Scientist: What is the target?

Colleague: A DUF559 domain-containing protein from Micrococcaceae, possibly just one domain of it. The site spans strands bearing prolines and aromatic side chains, neighbouring loops rich in charged residues, and a little helix.

Scientist: The target sequence is: MAGHRLRLRDGDLVEIDGVLLTSIARTWVDLATMLPMDDLIVSGDAIISEHSRSFAPRKAMVPLAELREFVAKANGIHGVRKARLALESLRVGVDSPPETRLRLMLDDAGLPEFLPDYPVEDILGRPVWTDLGCPQYRTCLEYDGEHHLAPEQQAIDAYRDQRVSEAGWRQVKINRIDMGRGPDWVVSRVAQALRKQGWSC

Our starting nanobody is: QVQLVESGGGLVQAGGSLRLSCAASGSISSLSFVGWYRQAPGKQRELVATITGSGSTYYADSVKGRFTISRDNAKNTVYLQMNSLKPEDTAVYYCRHLTRSGGWDYDYWGQGTQVTVSS

Modelled complex:
């Protein structure tokens, strides 16, 4: 790793256990000079992620509003222009890097926008939270890593899937193997679901 | 507890504008999903517009280009700017804040504000 001279300003440092470190917001802007755009967006989504799912509750490391304010005041920092571009693509509520890569992959292919952590309303008005949702075409996505599910979890998932379907939404499940086949495969599966929901190319 | 208060409804001529406000009377997450819904007499409630915690928006086809949703987190307030109003926009308008915390869903609804568009 090449060494760099950095100009430090108020708010660029925090003290943790007696050690001065660059803040998470400053570190993210500094990383803009090193990371490809997609990786910068993935890291940004991880930094701002907040959700309250019972098995993996998460508080944002830096809330999106605070990150926006930091970047707005970061004139003259090397990498800030790229960070500002990446900032426009950040979305709150992402659980993992594959969810961000999935969203960017679909966006790059020109599909309708999918929103992270989107609540589908079931027929009783109760929310079913999805990894990505497109309300325009009532299509949602789930990124499902390759995990073996216990029988109880399979039943919960099946009931959840039924609530989504009964609400007139189409759900597509994308796993690690799908992602490994590449964007053409993933995009084609999502595009097919969108077309069944009335999307026209 | 959180209470949502809609305001800004009323009677307006076709082609006119109204700005609805939804103010939260308690602590609510700036990251909440916010939706505006409407219900005309004898009809089912329908989604009109949404804004996510990241600021992404969605509009129903019937209002796209005429309505704009926005949020001011400093004031805990969400707005619906309604332009070029039509008689078919007549309905009670409700705001909804939906969040998740500690594995629970917190679903808050306002009591509604009447919008009447005369021809």
């Amino acid at each position: 790793m090449a060494g760099h001279r950095l100009r430090l300003r108020d708010g660029d440092l925090v003290e943790i256990d007696g050690v001065l470190l660059t803040s998470i917001a400053r570190t993210w802007v500094d990383l803009a000079t090193m990371l490809p755009m997609d990786d910068l967006i993935v890291s940004g989504d991880a930094i701002i992620s907040e959700h309250s799912r019972s098995f993996a509750p998460r508080k944002a490391m830096v809330p999106l509003a605070e990150l926006r304010e930091f970047v707005a005041k970061a004139n003259g920092i090397h990498g800030v222009r790229k960070a500002r571009l990446a900032l426009e693509s950040l979305r709150v509520g992402v659980d993992s890097p594959p969810e961000t890569r999935l969203r960017l992959m679909l966006d790059d292919a020109g599909l309708p926008e999918f929103l992270p952590d989107y609540p589908v309303e079931d027929i009783l008005g109760r929310p079913v939270w999805t990894d990505l949702g497109c309300p325009q075409y009532r299509t949602c996505l789930e990124y499902d890593g390759e995990h073996h599910l216990a029988p109880e979890q399979q039943a919960i998932d099946a009931y959840r899937d039924q609530r989504v379907s009964e609400a007139g939404w189409r759900q597509v499940k994308i796993n690690r193997i799908d992602m490994g086949r590449g964007p053409d495969w993933v995009v084609s599966r999502v595009a097919q679901a969108l077309r069944k929901q009335g999307w026209s190319c | 507890q959180v209470q949502l208060v809609e305001s800004g409804g009323g009677l307006v001529q076709a082609g006119g504008s109204l700005r609805l406000s939804c103010a939260a009377s308690g602590s609510i997450s700036s990251l909440s999903f916010v939706g505006w819904y409407r219900q005309a007499p004898g009809k089912q409630r329908e989604l009109v517009a949404t804004i996510t915690g990241s600021g992404s928006t969605y509009y129903a086809d019937s209002v796209k280009g005429r309505f704009t949703i926005s949020r001011d987190n400093a004031k805990n307030t969400v707005y619906l700017q309604m332009n070029s109003l039509k008689p078919e926009d007549t309905a009670v308008y409700y705001c909804r804040h939906l969040t998740r915390s500690g594995g629970w869903d917190y679903d808050y609804w306002g009591q509604g504000t009447q919008v009447t568009v005369s021809s």

How do we judge edits to it?

Colleague: Structures and outcomes alike come from computer prediction, not measurement. Each variant is compared with the parent, the best design so far. Numbering runs sequentially along each chain, not by an antibody scheme.

Scientist: Take S101Y with D105E, in CDR3. S101 makes a backbone hydrogen bond to target S52, while D105 rests on target P127 and hydrogen-bonds to W129.

Colleague: The modelled interaction gets stronger, and this becomes the parent. Y101 bonds to target S52 backbone to backbone, while E105 only grazes its partners. These contacts don't explain the gain or show which edit matters.

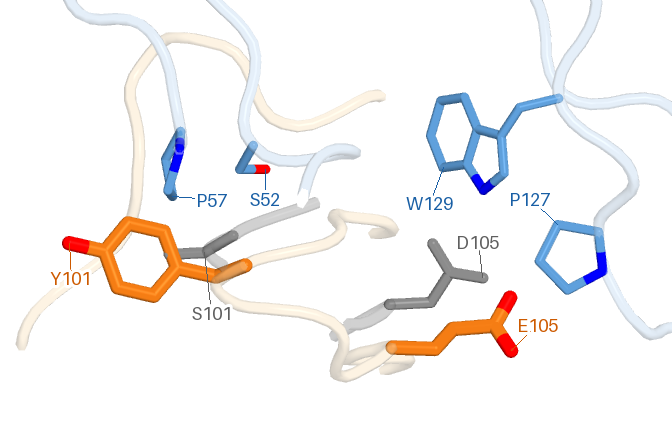
S101Y and D105E near target S52, P57, P127 and W129, with old side chains gray, new ones orange and target residues blue. In every panel, a dashed line is a polar contact in that particular model; the description keeps to bonds found in a majority of the models.

Scientist: What about S54D in CDR2? That serine sits against target R91 and V92.

Colleague: The predicted interaction is far weaker, with no reliable pose. Despite the nearby arginine, a carboxylate may be costly to bury beside valine.

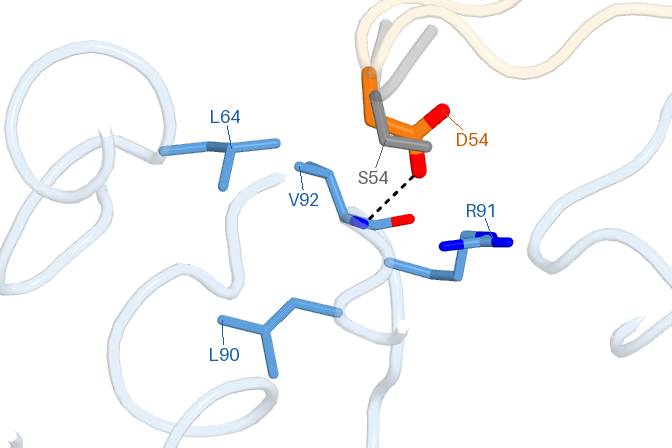
S54D near target L64, L90, R91 and V92.

Scientist: And T52D with L98M? T52 in CDR2 brushes target L115, and L98 in CDR3 lies on target P119, P127 and W129.

Colleague: This pair weakens the modelled interaction. M98 keeps all three partners, while D52 finds no lasting contact. A charge near leucine could be unfavorable, but neither edit is isolated.

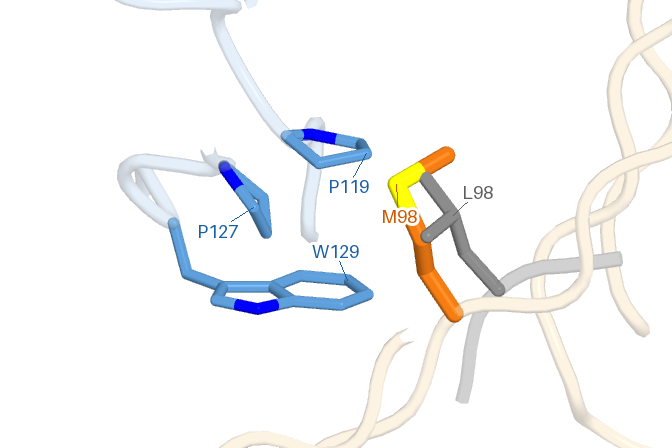
L98M near target P119, P127 and W129.

Scientist: How about S56K with R96N? S56 in CDR2 hydrogen-bonds to target R91 and touches L115. R96 in CDR3 forms a salt bridge with target E121 and bonds to the G125 backbone.

Colleague: The modelled interaction gets much weaker, and the pose is uncertain. Asparagine cannot make that salt bridge, and lysine would bring positive charge near target R91. Either could be responsible.

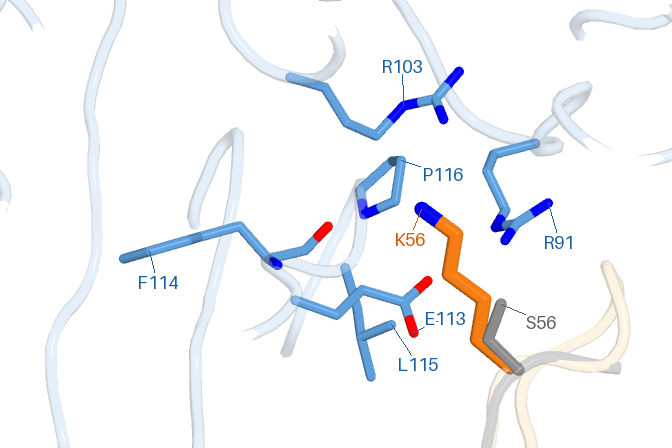
S56K overlaid on the parent's pose, near target R91, E113 and L115.

Scientist: Suppose we combine F33L and S54Y. F33 in CDR1 meets target Y118 and P119, and S54 meets target R91 and V92.

Colleague: The computed interaction weakens. L33 keeps both partners, but Y54 retains only R91, and binder S56 loses its hydrogen bond to that arginine. Tyrosine may fit poorly, or the lost phenylalanine ring may matter.

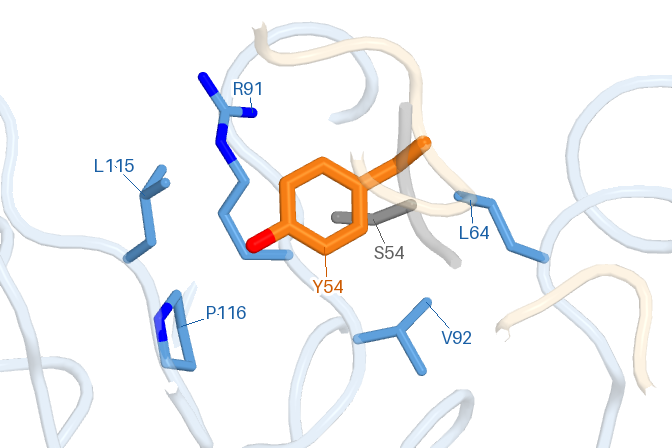
S54Y near target R91, V92 and L115.

Scientist: What of L31Y with L98P? L31 in CDR1 touches target E50 and V92, and L98 covers the target's P119, P127 and W129 patch.

Colleague: A much weaker modelled interaction results, without a dependable pose. Proline might distort CDR3, or tyrosine might crowd its neighbours.

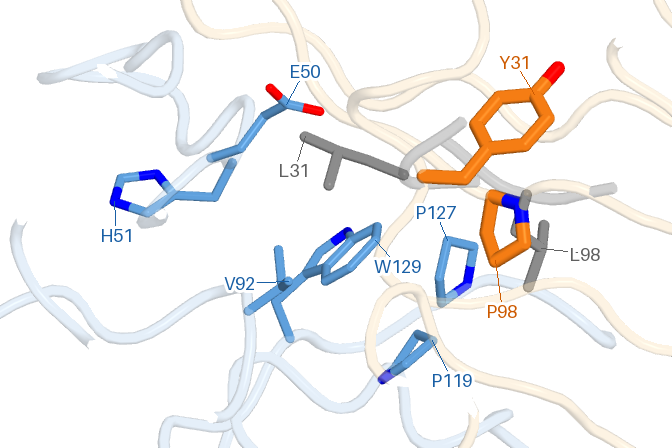
L31Y and L98P near target E50, V92, P119, P127 and W129.

Scientist: Consider L98I with Y101R. L98 sits on that same patch, and Y101 has its backbone bond to target S52.

Colleague: The predicted interaction weakens sharply, and no convincing pose emerges. Isoleucine changes the packing shape, and arginine adds charge near an already basic target loop, but the pair can't separate those effects.

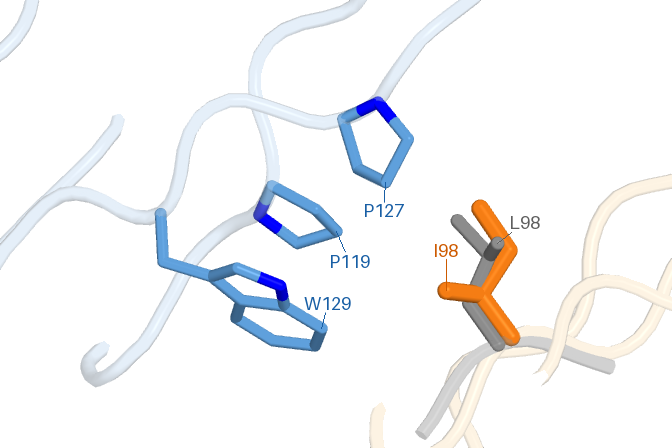
L98I near target P119, P127 and W129.

Scientist: And L31N alone, replacing the leucine against target E50 and V92?

Colleague: That strengthens the modelled interaction and gives a new parent. N31 keeps both partners. Binder S29 gains a hydrogen bond to target E50, and binder E105 settles on target W129, though binder S56 loses its bond to target R91. A smaller, polar residue probably suits the glutamate's surroundings.

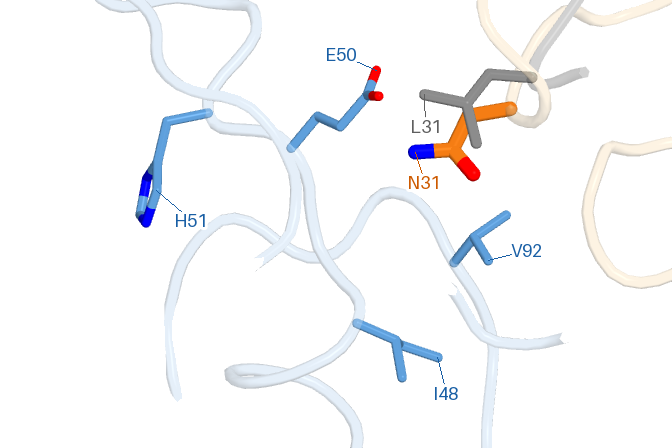
L31N near target E50, H51 and V92.

Scientist: What does L98I do by itself, where leucine contacts target P119, P127 and W129?

Colleague: The modelled interaction becomes far weaker, with no trustworthy pose. Isoleucine is just as hydrophobic but branches next to the backbone, so shape is the likely problem.

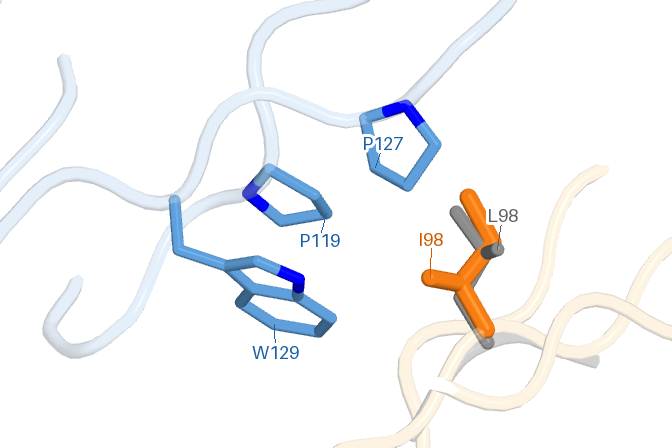
L98I beside target P119, P127 and W129.

Scientist: How does S54F with S56Y fare? S54 now touches target R91 and hydrogen-bonds to the V92 backbone, while S56 rests on target L115.

Colleague: The computed interaction is much weaker. F54 meets target E50 and V92, while Y56 meets target R91 and L115 and bonds to the V92 backbone. The pose shifts, costing binder S29 and E105 their new contacts. Two rings may not fit without displacing the nanobody.

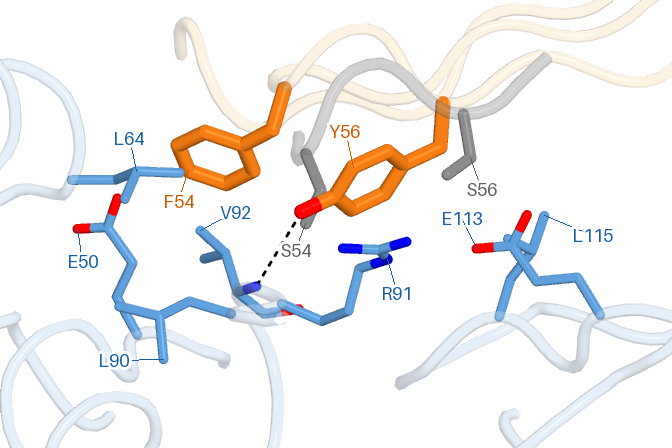
S54F and S56Y near target E50, R91, V92 and L115.

Scientist: And S54Y with S56G, replacing those same serines against target R91, V92 and L115?

Colleague: Again the modelled interaction weakens greatly. Y54 touches target R91 and P116, and G56 has no stable partner. The pose moves, and binder S29 loses its bond to target E50. Losing serine's hydrogen bond at 54 may contribute.

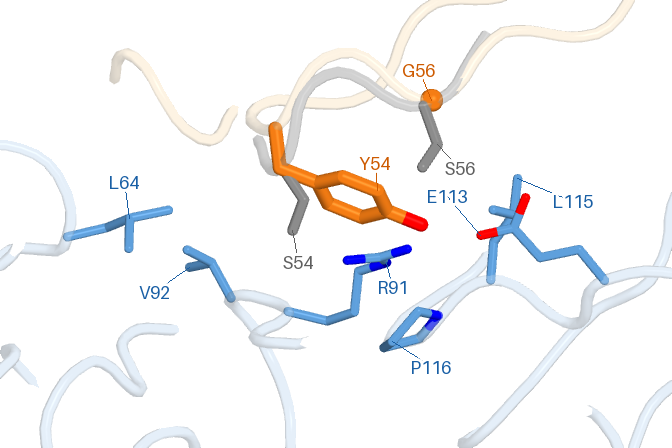
S54Y and S56G near target R91, V92, L115 and P116.

Scientist: What about S54G with Y58L? S54 holds target R91 and V92, and Y58, also in CDR2, leans on target P135.

Colleague: The predicted interaction gets far weaker, leaving the pose unresolved. Glycine removes a hydroxyl and leucine removes a ring against proline, so both losses could count.

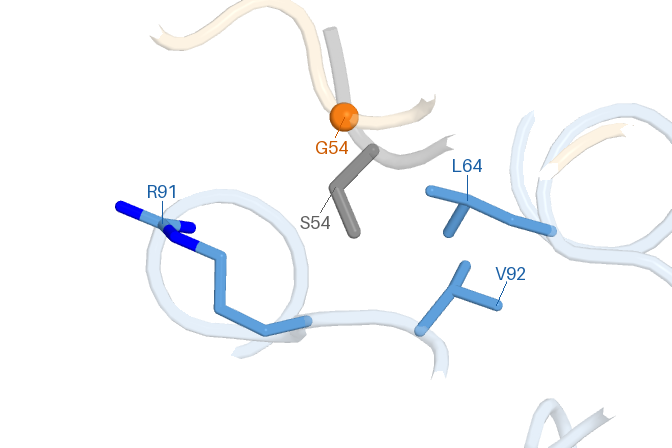
S54G near target L64, R91 and V92.

Scientist: Take S56Y with G102E. S56 touches target L115, and G102 in CDR3 skims target S52, S54 and P57.

Colleague: The modelled interaction comes out weaker. Y56 reaches target E113 and L115, and E102 lies on target P57. The added contacts don't explain the loss, though CDR3 may need glycine's flexibility.

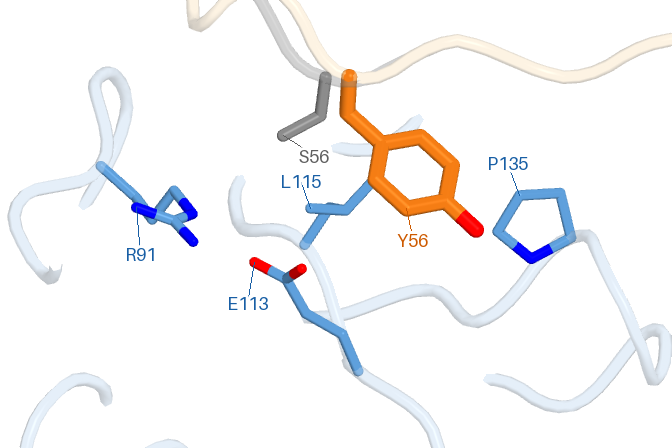
S56Y near target R91, E113 and L115.

Scientist: And G103L with E105V? G103 shares a backbone hydrogen bond with target S52, and E105 lies against target W129.

Colleague: Together they make the computed interaction much weaker. L103 touches target S54 instead, and V105 hardly reaches target P127 and W129, although binder N31 gains a bond to the target's E50 backbone. Leucine may keep the two loops from meeting closely.

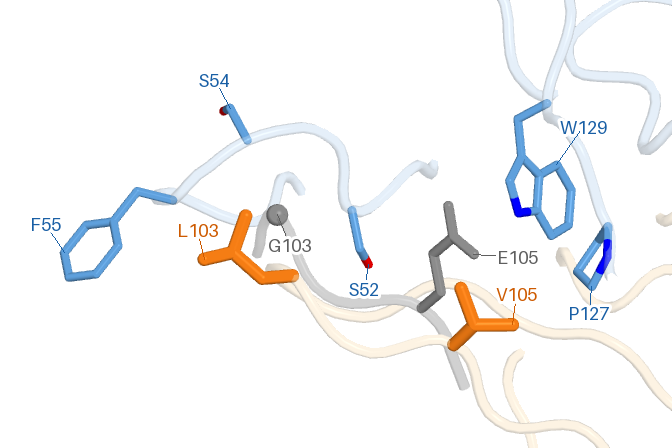
G103L and E105V near target S52, S54, P127 and W129.

Scientist: What happens with L98M and T99S? L98 covers target P119, P127 and W129, while T99 just grazes that tryptophan.

Colleague: The modelled interaction gets stronger, so this is now the parent. Both keep their contacts, and binder S30 gains a hydrogen bond to target E50. Flexible, unbranched methionine plausibly fits the patch, but it also appears in the weaker T52D pair, so it can't take sole credit.

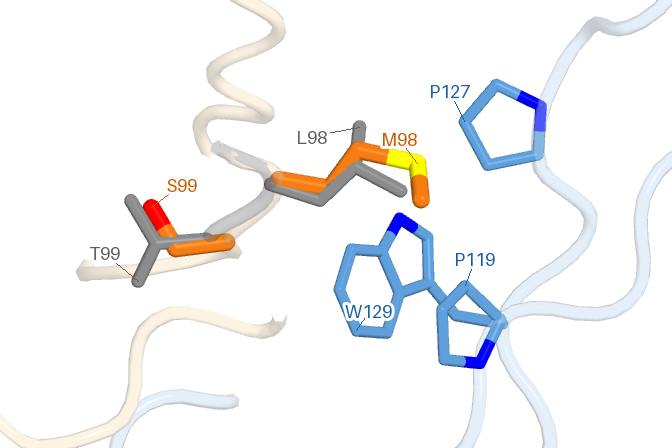
L98M and T99S near target P119, P127 and W129.

Scientist: How about S54I with G103D? S54 touches target R91 and bonds to target R68 and V92. G103 now only brushes target S52 and S54.

Colleague: The predicted interaction is far weaker, with no settled pose. Isoleucine lacks serine's hydroxyl, and aspartate adds bulk and charge where space may be tight.

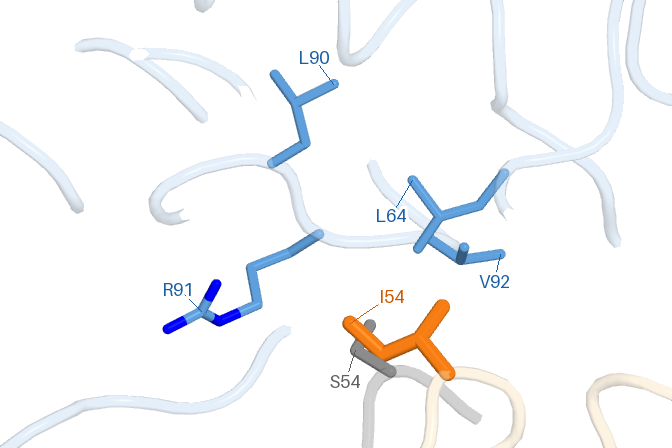
S54I near target L64, L90, R91 and V92.

Scientist: And S56V with W104E? S56 rests on target L115, while W104 in CDR3 has no consistent target contact.

Colleague: They weaken the modelled interaction. V56 touches target R91 and L115, and E104 still has no steady partner. The contacts leave this unexplained, though tryptophan might support CDR3's shape.

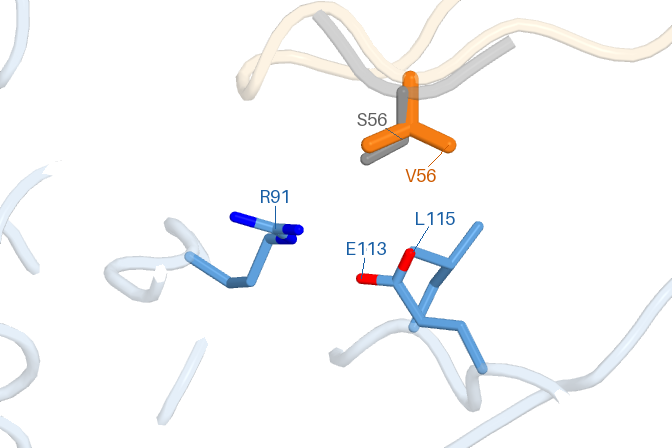
S56V near target R91, E113 and L115.

Scientist: What about G103Y alone, at the glycine skimming target S52 and S54?

Colleague: The modelled interaction gets much weaker, even though Y103 lies against target S54. Leucine and aspartate here also belong to much weaker variants, suggesting that the loop needs glycine's small size or backbone freedom.

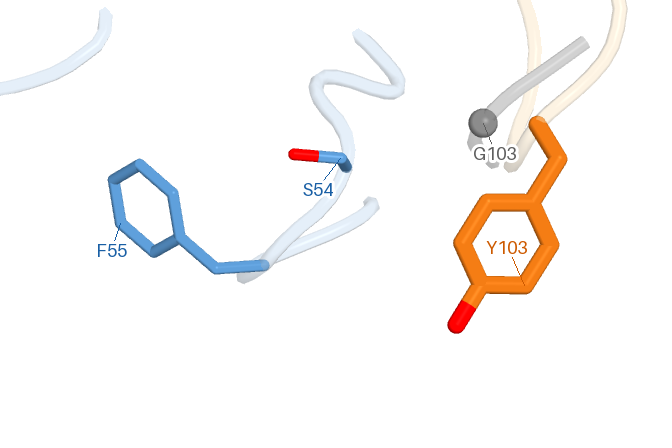
G103Y near target S54 and F55.

Scientist: Which design is best overall?

Colleague: The one carrying L31N, L98M, T99S, S101Y and D105E. Its predicted interaction is far stronger than the starting design's, with a confidently modelled interface. Its sequence is: QVQLVESGGGLVQAGGSLRLSCAASGSISSNSFVGWYRQAPGKQRELVATITGSGSTYYADSVKGRFTISRDNAKNTVYLQMNSLKPEDTAVYYCRHMSRYGGWEYDYWGQGTQVTVSS

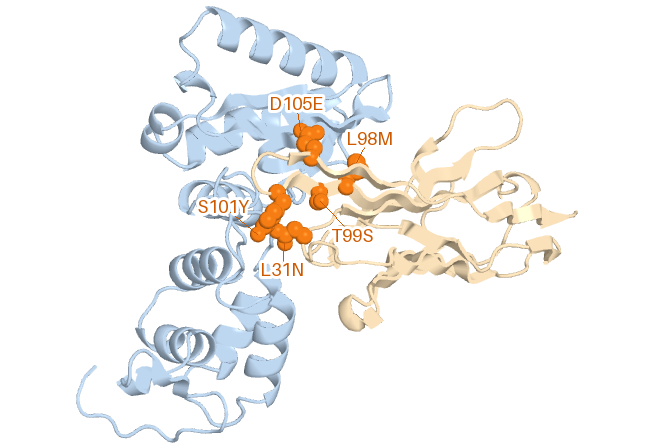
The final complex, with the target pale blue, the binder pale orange and changed side chains as orange spheres.

Scientist: So what does this target want from a binder?

Colleague: The predictions favor methionine or leucine at binder 98, over target P119, P127 and W129, with E105 also against that tryptophan. They favor small polar residues at binder 29 to 31, around target E50, and serine at binder 54, beside target R68, R91 and V92.

The best model also keeps salt bridges from binder R96 to target E121 and from binder R100 to target D117. Binder Y37, in the framework, hydrogen-bonds to that same E121. The binder's F33, Y58 and Y101 rings lie against target P119, P135 and P57 respectively, and binder G102 bonds to the target's S52 backbone. None of these is tested by a single edit.

The clearest things to avoid are isoleucine at binder 98, aspartate at 54 and tyrosine at 103. Paired edits also caution against other replacements at 54, 56 and 103, where extra contacts from larger side chains never come with a stronger predicted interaction.